The starting design was a 90-residue minibinder modelled against a dinitrogenase iron-molybdenum cofactor biosynthesis protein from Euryarchaeota.

Target sequence: MRIGIPVMDKNGYESIIGQHFGRVPYFAIVDMEKKDISFIDNTSEHFGGMGKPPELLRSNDVEIMLCSALGPKAIQLFESYGIEIFVGASGTVRNTMEQWKNGNLREATDANACKEHRH

Starting binder: GRRVDLVFYLKYDPERGRYRLQAEIDGEIIARASVEADPKNEPRIERQVQQFAQDVQRELKRQGLRPLIRIAERRLRRLRRRLIALILLN

Backbone model:
Amino acid sequence: MRIGIPVMDKNGYESIIGQHFGRVPYFAIVDMEKKDISFIDNTSEHFGGMGKPPELLRSNDVEIMLCSALGPKAIQLFESYGIEIFVGASGTVRNTMEQWKNGNLREATDANACKEHRH
Amino acid sequence: GRRVDLVFYLKYDPERGRYRLQAEIDGEIIARASVEADPKNEPRIERQVQQFAQDVQRELKRQGLRPLIRIAERRLRRLRRRLIALILLN
């Protein structure tokens, strides 16, 4: 299981979470089997942030993205590539992983995005 | 048609060393499970998750919400994969 997290720097688990997946310079990739962290450049900026960001993550075998927030069109796009989204992340990659492991992040789905949870 | 908010929770209880599973329809709890976070018990964990999934489907049928069953199945498969990863890989 590989987890993608939009980040502002490449500082291992102390990397700072970015606010928008299309405007961050990097994605941190946490591999739960290997128990390591790596980074890739966010090349999706070439496509206006809505180009193929899920394709970049899928090409790195990412199954889950953890982020602070995500809009309904982006949720639909990630789901179409089979990528689960969790929102409410804050702070560092370390904090975000602990939030997710403990169940303190909220799953964002098309159903949740279209109902009272968005408003 | 009627809009329905189907929500799944997966929460770690550190005091008991267990993951709690919960499903809700419009804020009403329709299924619960408590799964020991012990990788040695994988077959039991799988049975508990299967029972939780069956409870959700039974309640969807009972409430006349059969159109949500395919959505629930997809979300339950994802929940199962997440739970297994947290217990076996963490």
């Amino acid at each position: 299981m590989r987890i993608g997290i939009p980040v502002m720097d490449k500082n291992g688990y102390e990397s700072i979470i970015g606010q928008h997946f299309g405007r961050v310079p990097y994605f941190a990739i946490v591999d739960m089997e290997k128990k390591d962290i790596s980074f890739i450049d966010n090349t999706s900026e070439h496509f206006g942030g809505m180009g193929k960001p899920p394709e970049l993550l899928r090409s790195n075998d990412v199954e889950i993205m953890l982020c602070s927030a995500l809009g309904p069109k982006a949720i639909q796009l990630f789901e179409s590539y089979g990528i689960e989204i969790f929102v409410g992340a804050s702070g560092t990659v370390r904090n975000t992983m602990e939030q997710w492991k403990n169940g303190n992040l909220r799953e964002a789905t098309d159903a949740n995005a279209c109902k009272e949870h968005r408003h | 048609g009627r809009r329905v908010d189907l929500v799944f929770y997966l929460k770690y209880d550190p005091e008991r060393g267990r993951y709690r599973l919960q499903a809700e329809i419009d804020g009403e709890i329709i299924a619960r499970a408590s799964v020991e976070a012990d990788p040695k018990n994988e077959p039991r964990i799988e049975r508990q998750v299967q029972q939780f999934a069956q409870d959700v489907q039974r309640e969807l049928k009972r409430q006349g919400l059969r159109p949500l069953i395919r959505i629930a199945e997809r979300r339950l498969r994802r929940l199962r994969r997440r739970l297994i990863a947290l217990i076996l890989l963490n």

The binder's second helix lay across the target. From it, R78 and R81 formed salt bridges with target E79 and E63, R82 rested on target F86 and W100, A85 on target M1, and L86 on target W100 and K101. Beyond the helix, L89 met target M32 and E33, and N90 hydrogen-bonded to target K101. On the binder's strands, K11, Y12 and Y19 hydrogen-bonded to target N104, N102 and K101, respectively.

Every structure and every effect on binding described here was computed, and none was measured. Each variant was compared with the baseline, meaning the best design up to that point. Residues belong to the binder unless marked as the target's.

R81H left predicted affinity about the same. Histidine replaced the salt bridge to target E63 with a hydrogen bond and lay against target M1, suggesting that a shorter polar partner could also satisfy this carboxylate. The starting design remained the baseline.

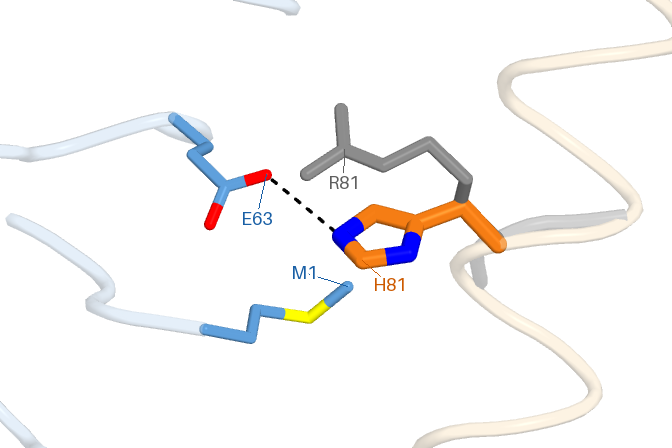
R81H beside target M1 and E63, with the old side chain in gray, the new one in orange and target residues in blue. These views use one predicted model apiece and draw its polar contacts as dashes; the text counts only contacts that most of the models share.

R78L gave a predicted loss and was dropped. Leucine kept the contact with target E84 and added target I64, but could not form arginine's salt bridge to target E79. N90 also stopped resting against target K101. A purely hydrophobic side chain probably suited these acidic surroundings less well.

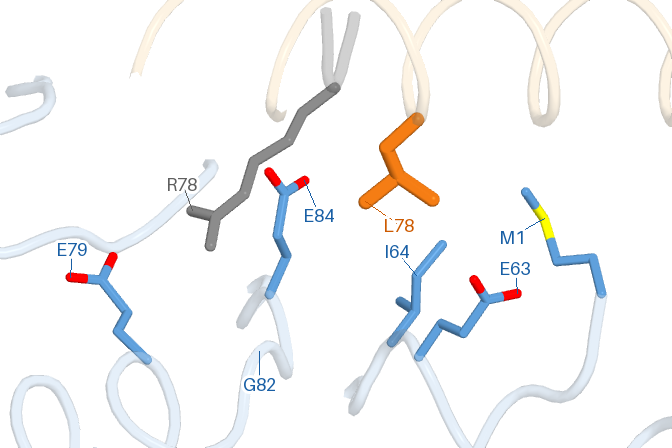
R78L with target I64, E79 and E84 among the surrounding residues.

Y12R produced a predicted gain and became the baseline. Like tyrosine, arginine lay against target N102 and shared a main-chain hydrogen bond with it, an interaction that needs no particular side chain. Next door, K11 gained a hydrogen bond to the backbone of target G103, so the benefit may have come from better seating of the strand.

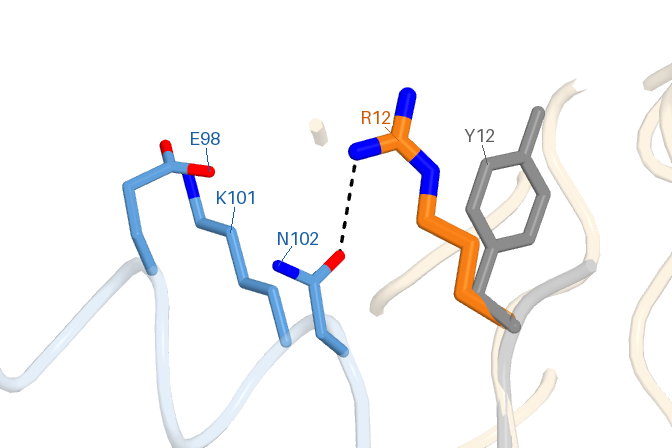
Y12R near target E98, K101 and N102.

With L86I and L89S together, predicted affinity was higher, and both were carried forward. Isoleucine kept leucine's contacts with target W100 and K101, while serine exchanged contact with target M32 and E33 for a hydrogen bond to target K101. The binder also shifted on the target, and R81 lost contact with target M1. Neither substitution could be credited separately.

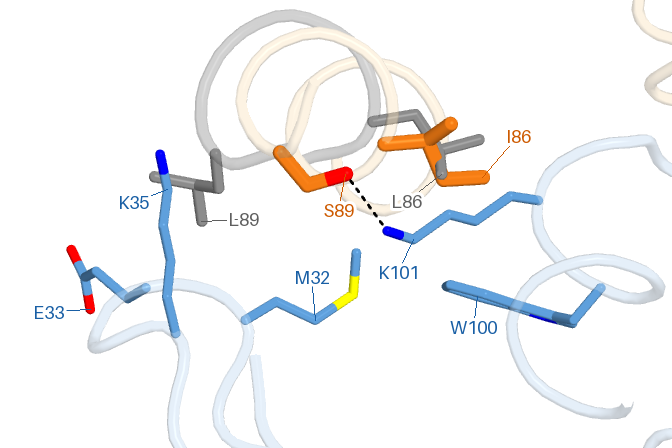
L86I and L89S with target M32, E33, W100 and K101.

R3W was predicted to be damaging and was not kept. The loop arginine had only grazed target A111, N112 and E116, whereas tryptophan lay along target K115, E116, H117 and R118. The broader contact did not explain the loss, although removing a positive charge near a glutamate may have contributed.

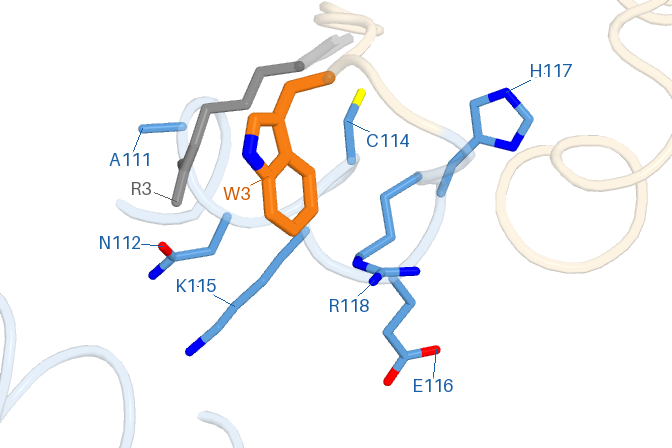
R3W alongside target A111, N112 and C114 through R118.

Combining D5F with R78I caused a large predicted loss, and the baseline stood. In the loop, phenylalanine settled against target N112, where aspartate had only brushed target A111. Isoleucine at 78 contacted target E84 just as arginine had, and R82 gained a hydrogen bond to the backbone of target W100. R78 had no steady salt bridge in this baseline, so the contacts left the size of the loss unexplained.

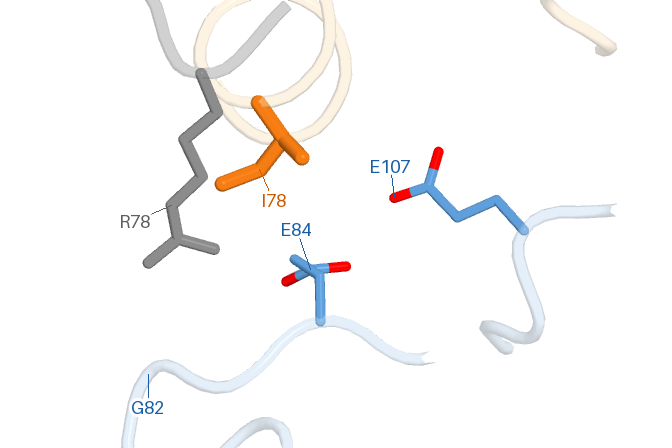
R78I beside target G82, E84 and E107.

Predicted affinity was lower for R3Y with R78M, and the pair was discarded. Tyrosine traded the faint contacts of R3 for an equally faint one with target R118, methionine stayed against target E84, and the binder shifted position. Either substitution could have been responsible, since earlier single changes had disfavored an aromatic residue at 3 and a hydrophobic one at 78.

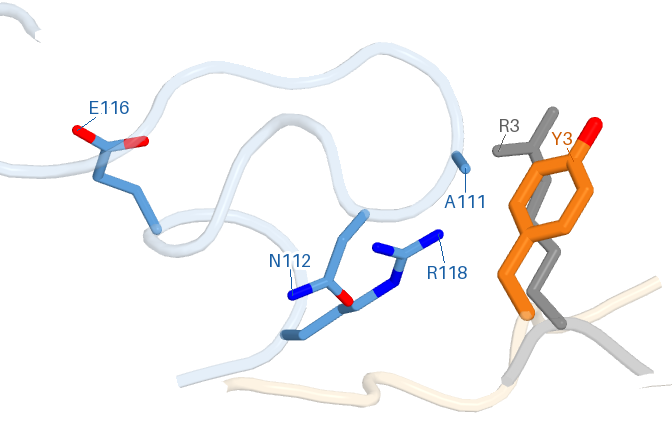
R3Y with target A111, N112, E116 and R118.

L6Y and L10Y together were predicted to be severely damaging and were rejected. Both leucines belonged to the first strand and only skimmed the surface, L6 at target C114 and L10 at target K101 through G103. The variant could not be placed reliably on the target. Bulkier tyrosines may have crowded the interface or disturbed the binder's own fold.

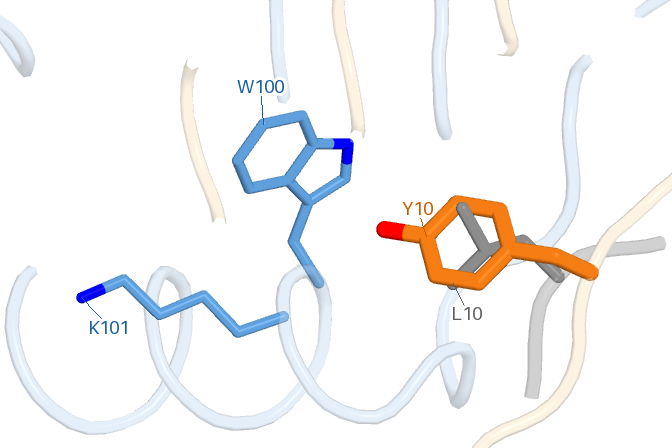
L10Y laid onto the earlier design's pose, near target W100 and K101.

D5V with F8N brought a predicted loss, leaving the baseline unchanged. Valine gave up aspartate's light contact with target A111, and asparagine, like phenylalanine, hardly reached target E107. R78 regained its salt bridge to target E79, so the contacts offered no clear cause. One possibility was that asparagine, a poor strand former, weakened the first strand.

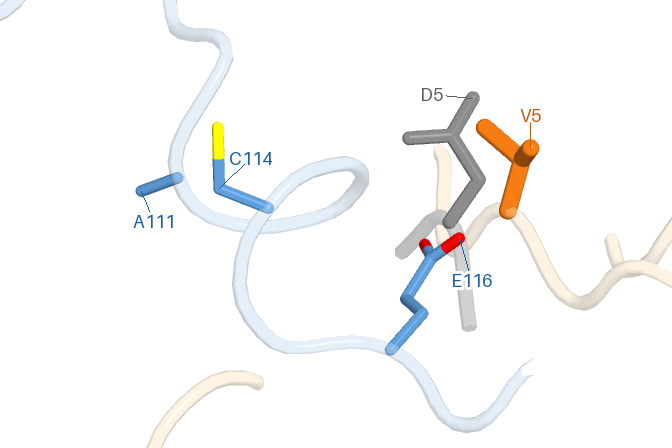
D5V near target A111, C114 and E116.

L10A with R80Q was predicted to be advantageous, and both entered the baseline. Alanine remained in light contact with target N102 and G103, while position 80 on the second helix had no lasting target contact in either form. Elsewhere, Y19 recovered its hydrogen bond to the backbone of target K101, and R81 again lay against target M1. A smaller residue at 10 may have let the strands settle, though its effect was not separated from that of R80Q.

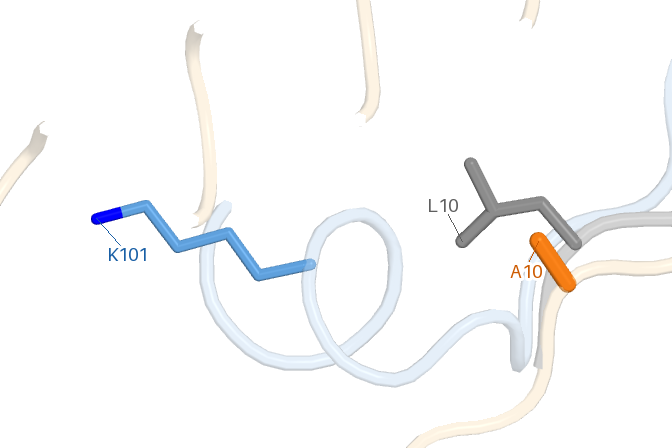
L10A next to target K101.

R82K lowered predicted affinity and was set aside. Arginine had stretched across target I64, F86 and W100 while forming a salt bridge with target E84. Of these partners, lysine kept only target W100, adding a hydrogen bond to its backbone. R12 gained a hydrogen bond to target N102, and S89 lost its bond to target K101. Charge alone seemed insufficient here, probably because arginine's flat guanidinium group can lie against aromatic rings while reaching a carboxylate.

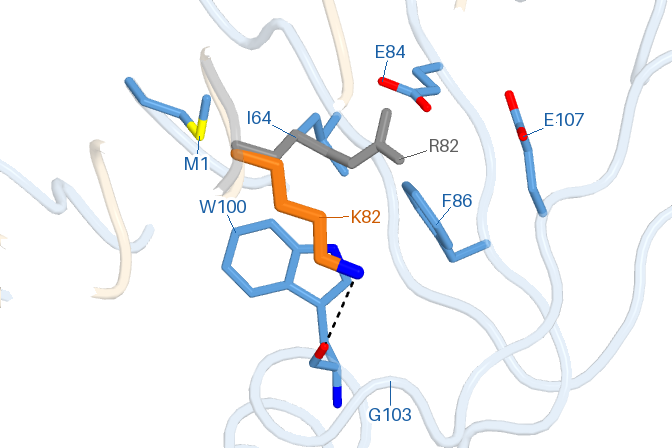
R82K among target I64, E84, F86 and W100.

For E36P with I86L, the result was a predicted loss, and neither was kept. Position 36, in the third strand, had no steady partner on the target before or after. Leucine at 86 met target W100 and K101 as isoleucine had, but the bond from S89 to target K101 disappeared. Proline can disrupt a sheet's hydrogen bonding, so the loss did not establish a preference for isoleucine over leucine.

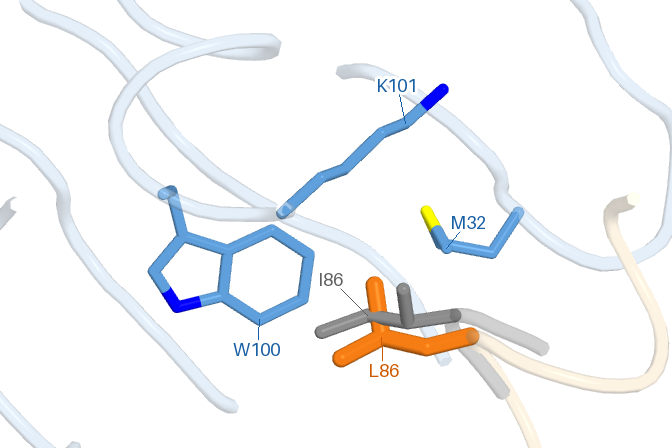
I86L with target M32, W100 and K101.

S89N was predicted to be tolerated, with no clear change, and serine stayed in the baseline. Asparagine gave up the hydrogen bond to target K101 and leaned against target M32. Either that bond contributed little or the new contact made up for it.

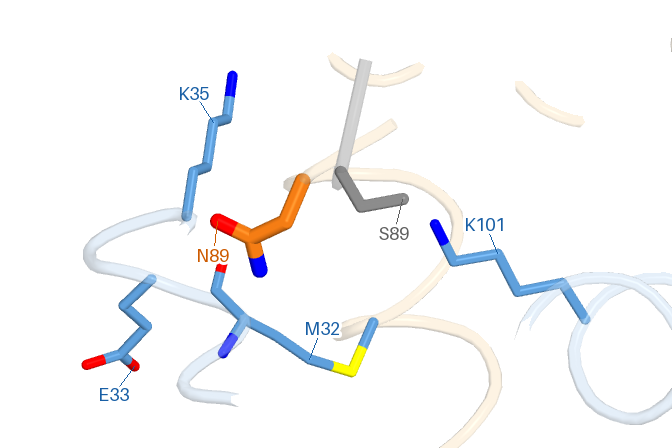
S89N near target M32, E33, K35 and K101.

R75L with A85L led to a large predicted loss and was rejected. Leucine at 75 replaced a salt bridge to target E107 with glancing contacts at target A111 and N112. At 85, alanine had fitted against target M1 and M32, while leucine met only the former, and S89 lost its bond to target K101. The missing charge pair and the added bulk on the helix face were both plausible causes.

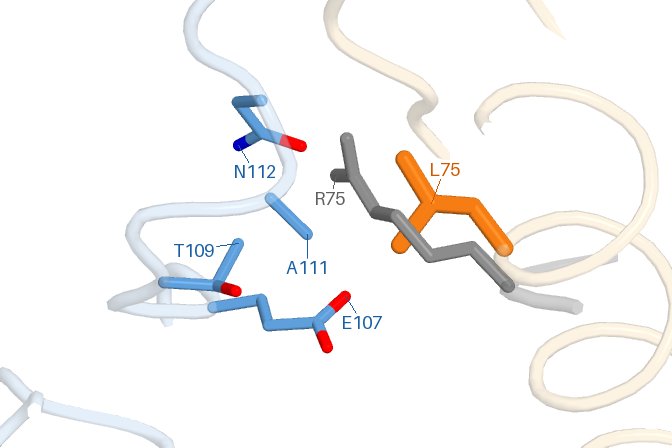
R75L beside target E107, T109, A111 and N112.

G1L made no appreciable difference to predicted affinity and was not adopted. Glycine had no stable contact, and leucine reached target E116. A contact made from a presumably mobile chain end may have been worth little.

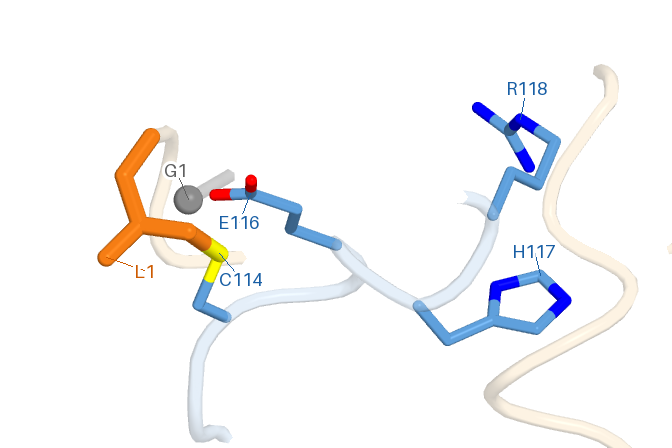
G1L with target C114, E116, H117 and R118.

With R2T and I86E, predicted affinity was far lower, so the baseline was retained. R2 had made no lasting contact, whereas I86 had sat against target W100 and K101. No dependable bound arrangement emerged for the variant. The cost of burying a carboxylate against tryptophan was the likelier cause, although I86E was not tested alone.

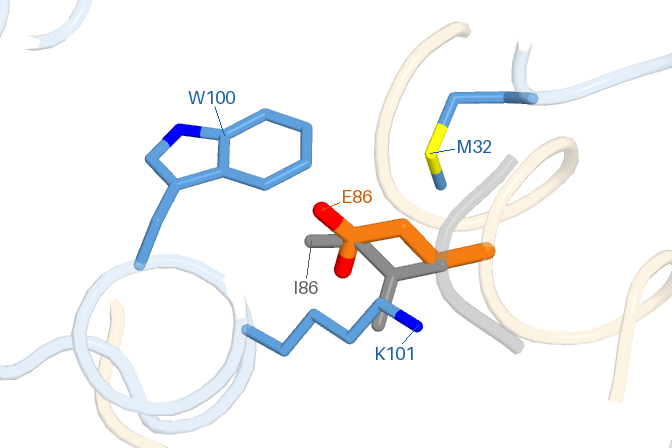
I86E laid onto the earlier design's pose, with target M32, W100 and K101.

R2A with S89A was predicted to be neutral and was not carried forward. Unlike R2, A2 formed a main-chain hydrogen bond with target K115. A89 lost serine's bond to target K101 and only brushed target M32 and K35. The effects may have cancelled, or both may have been small.

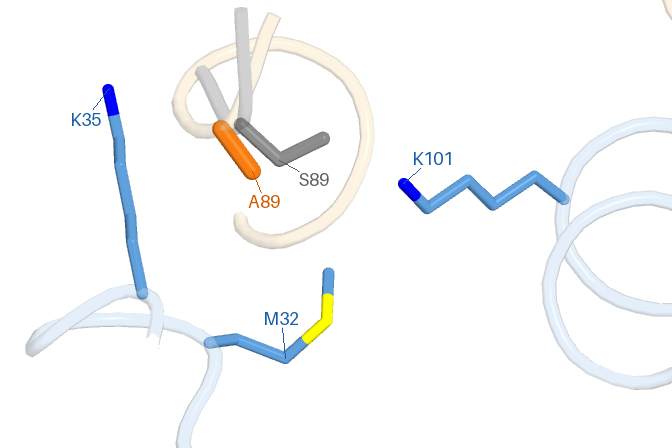
S89A near target M32, K35 and K101.

V4I with K61R left predicted affinity essentially unchanged, and the baseline stayed. The loop contact at position 4 moved from target C114 to target E116, while position 61 on the first helix engaged the target in neither form. Both substitutions preserved the character of the side chain, which probably limited their effect.

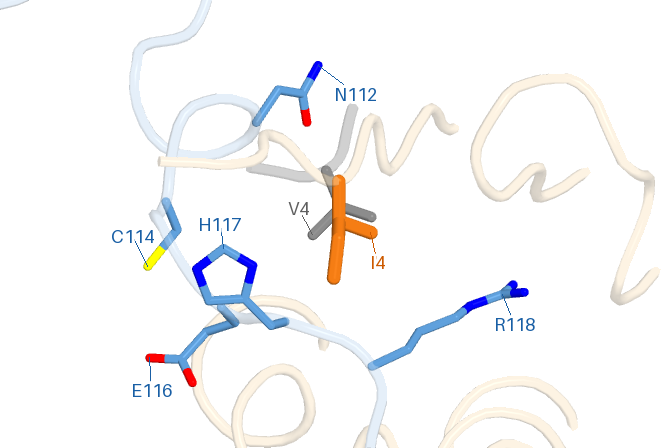
V4I with target N112, C114 and E116 through R118.

The best design overall carried L10A, Y12R, R80Q, L86I and L89S. It showed a large predicted gain over the start, and its interface was modelled with confidence.

Final binder: GRRVDLVFYAKRDPERGRYRLQAEIDGEIIARASVEADPKNEPRIERQVQQFAQDVQRELKRQGLRPLIRIAERRLRRLQRRLIAIILSN

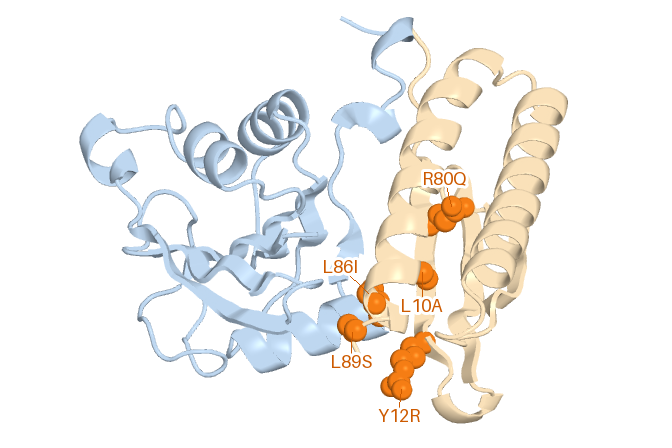
The whole final complex, with the target in pale blue, the binder in pale orange and side chains that differ from the start as orange spheres.

For this target, the predictions favored a helix that pairs arginines with the acidic residues around a hydrophobic patch. The clearest case was R82, which spanned target I64, F86 and W100, paired with target E84, and was not matched by lysine. Arginine was also favored at 78, near target E84, and, on the evidence of a paired change, at 75, opposite target E107. Position 81 accepted arginine or histidine against target E63. The best design completed this face with a small A85 against target M1 and M32 and an aliphatic I86 against target W100 and K101.

Beside the helix, the predictions favored hydrogen bonds from K11, the backbone of R12, and Y19 to target K101 through N104. Arginine was preferred to tyrosine at 12, and a small residue at 10 was part of a favorable pair. Position 89 accepted serine, asparagine or, in a paired change, alanine, and added contacts from the binder's N-terminal loop brought no predicted gain.

Single substitutions argued against leucine at 78, lysine at 82 and tryptophan at 3. With less certainty about which partner was responsible, paired substitutions argued against other hydrophobic residues at 78, leucine at 75 or 85, an acid at 86, hydrophobic residues at 5, tyrosine at 6 or 10, and strand-weakening residues at 8 or 36.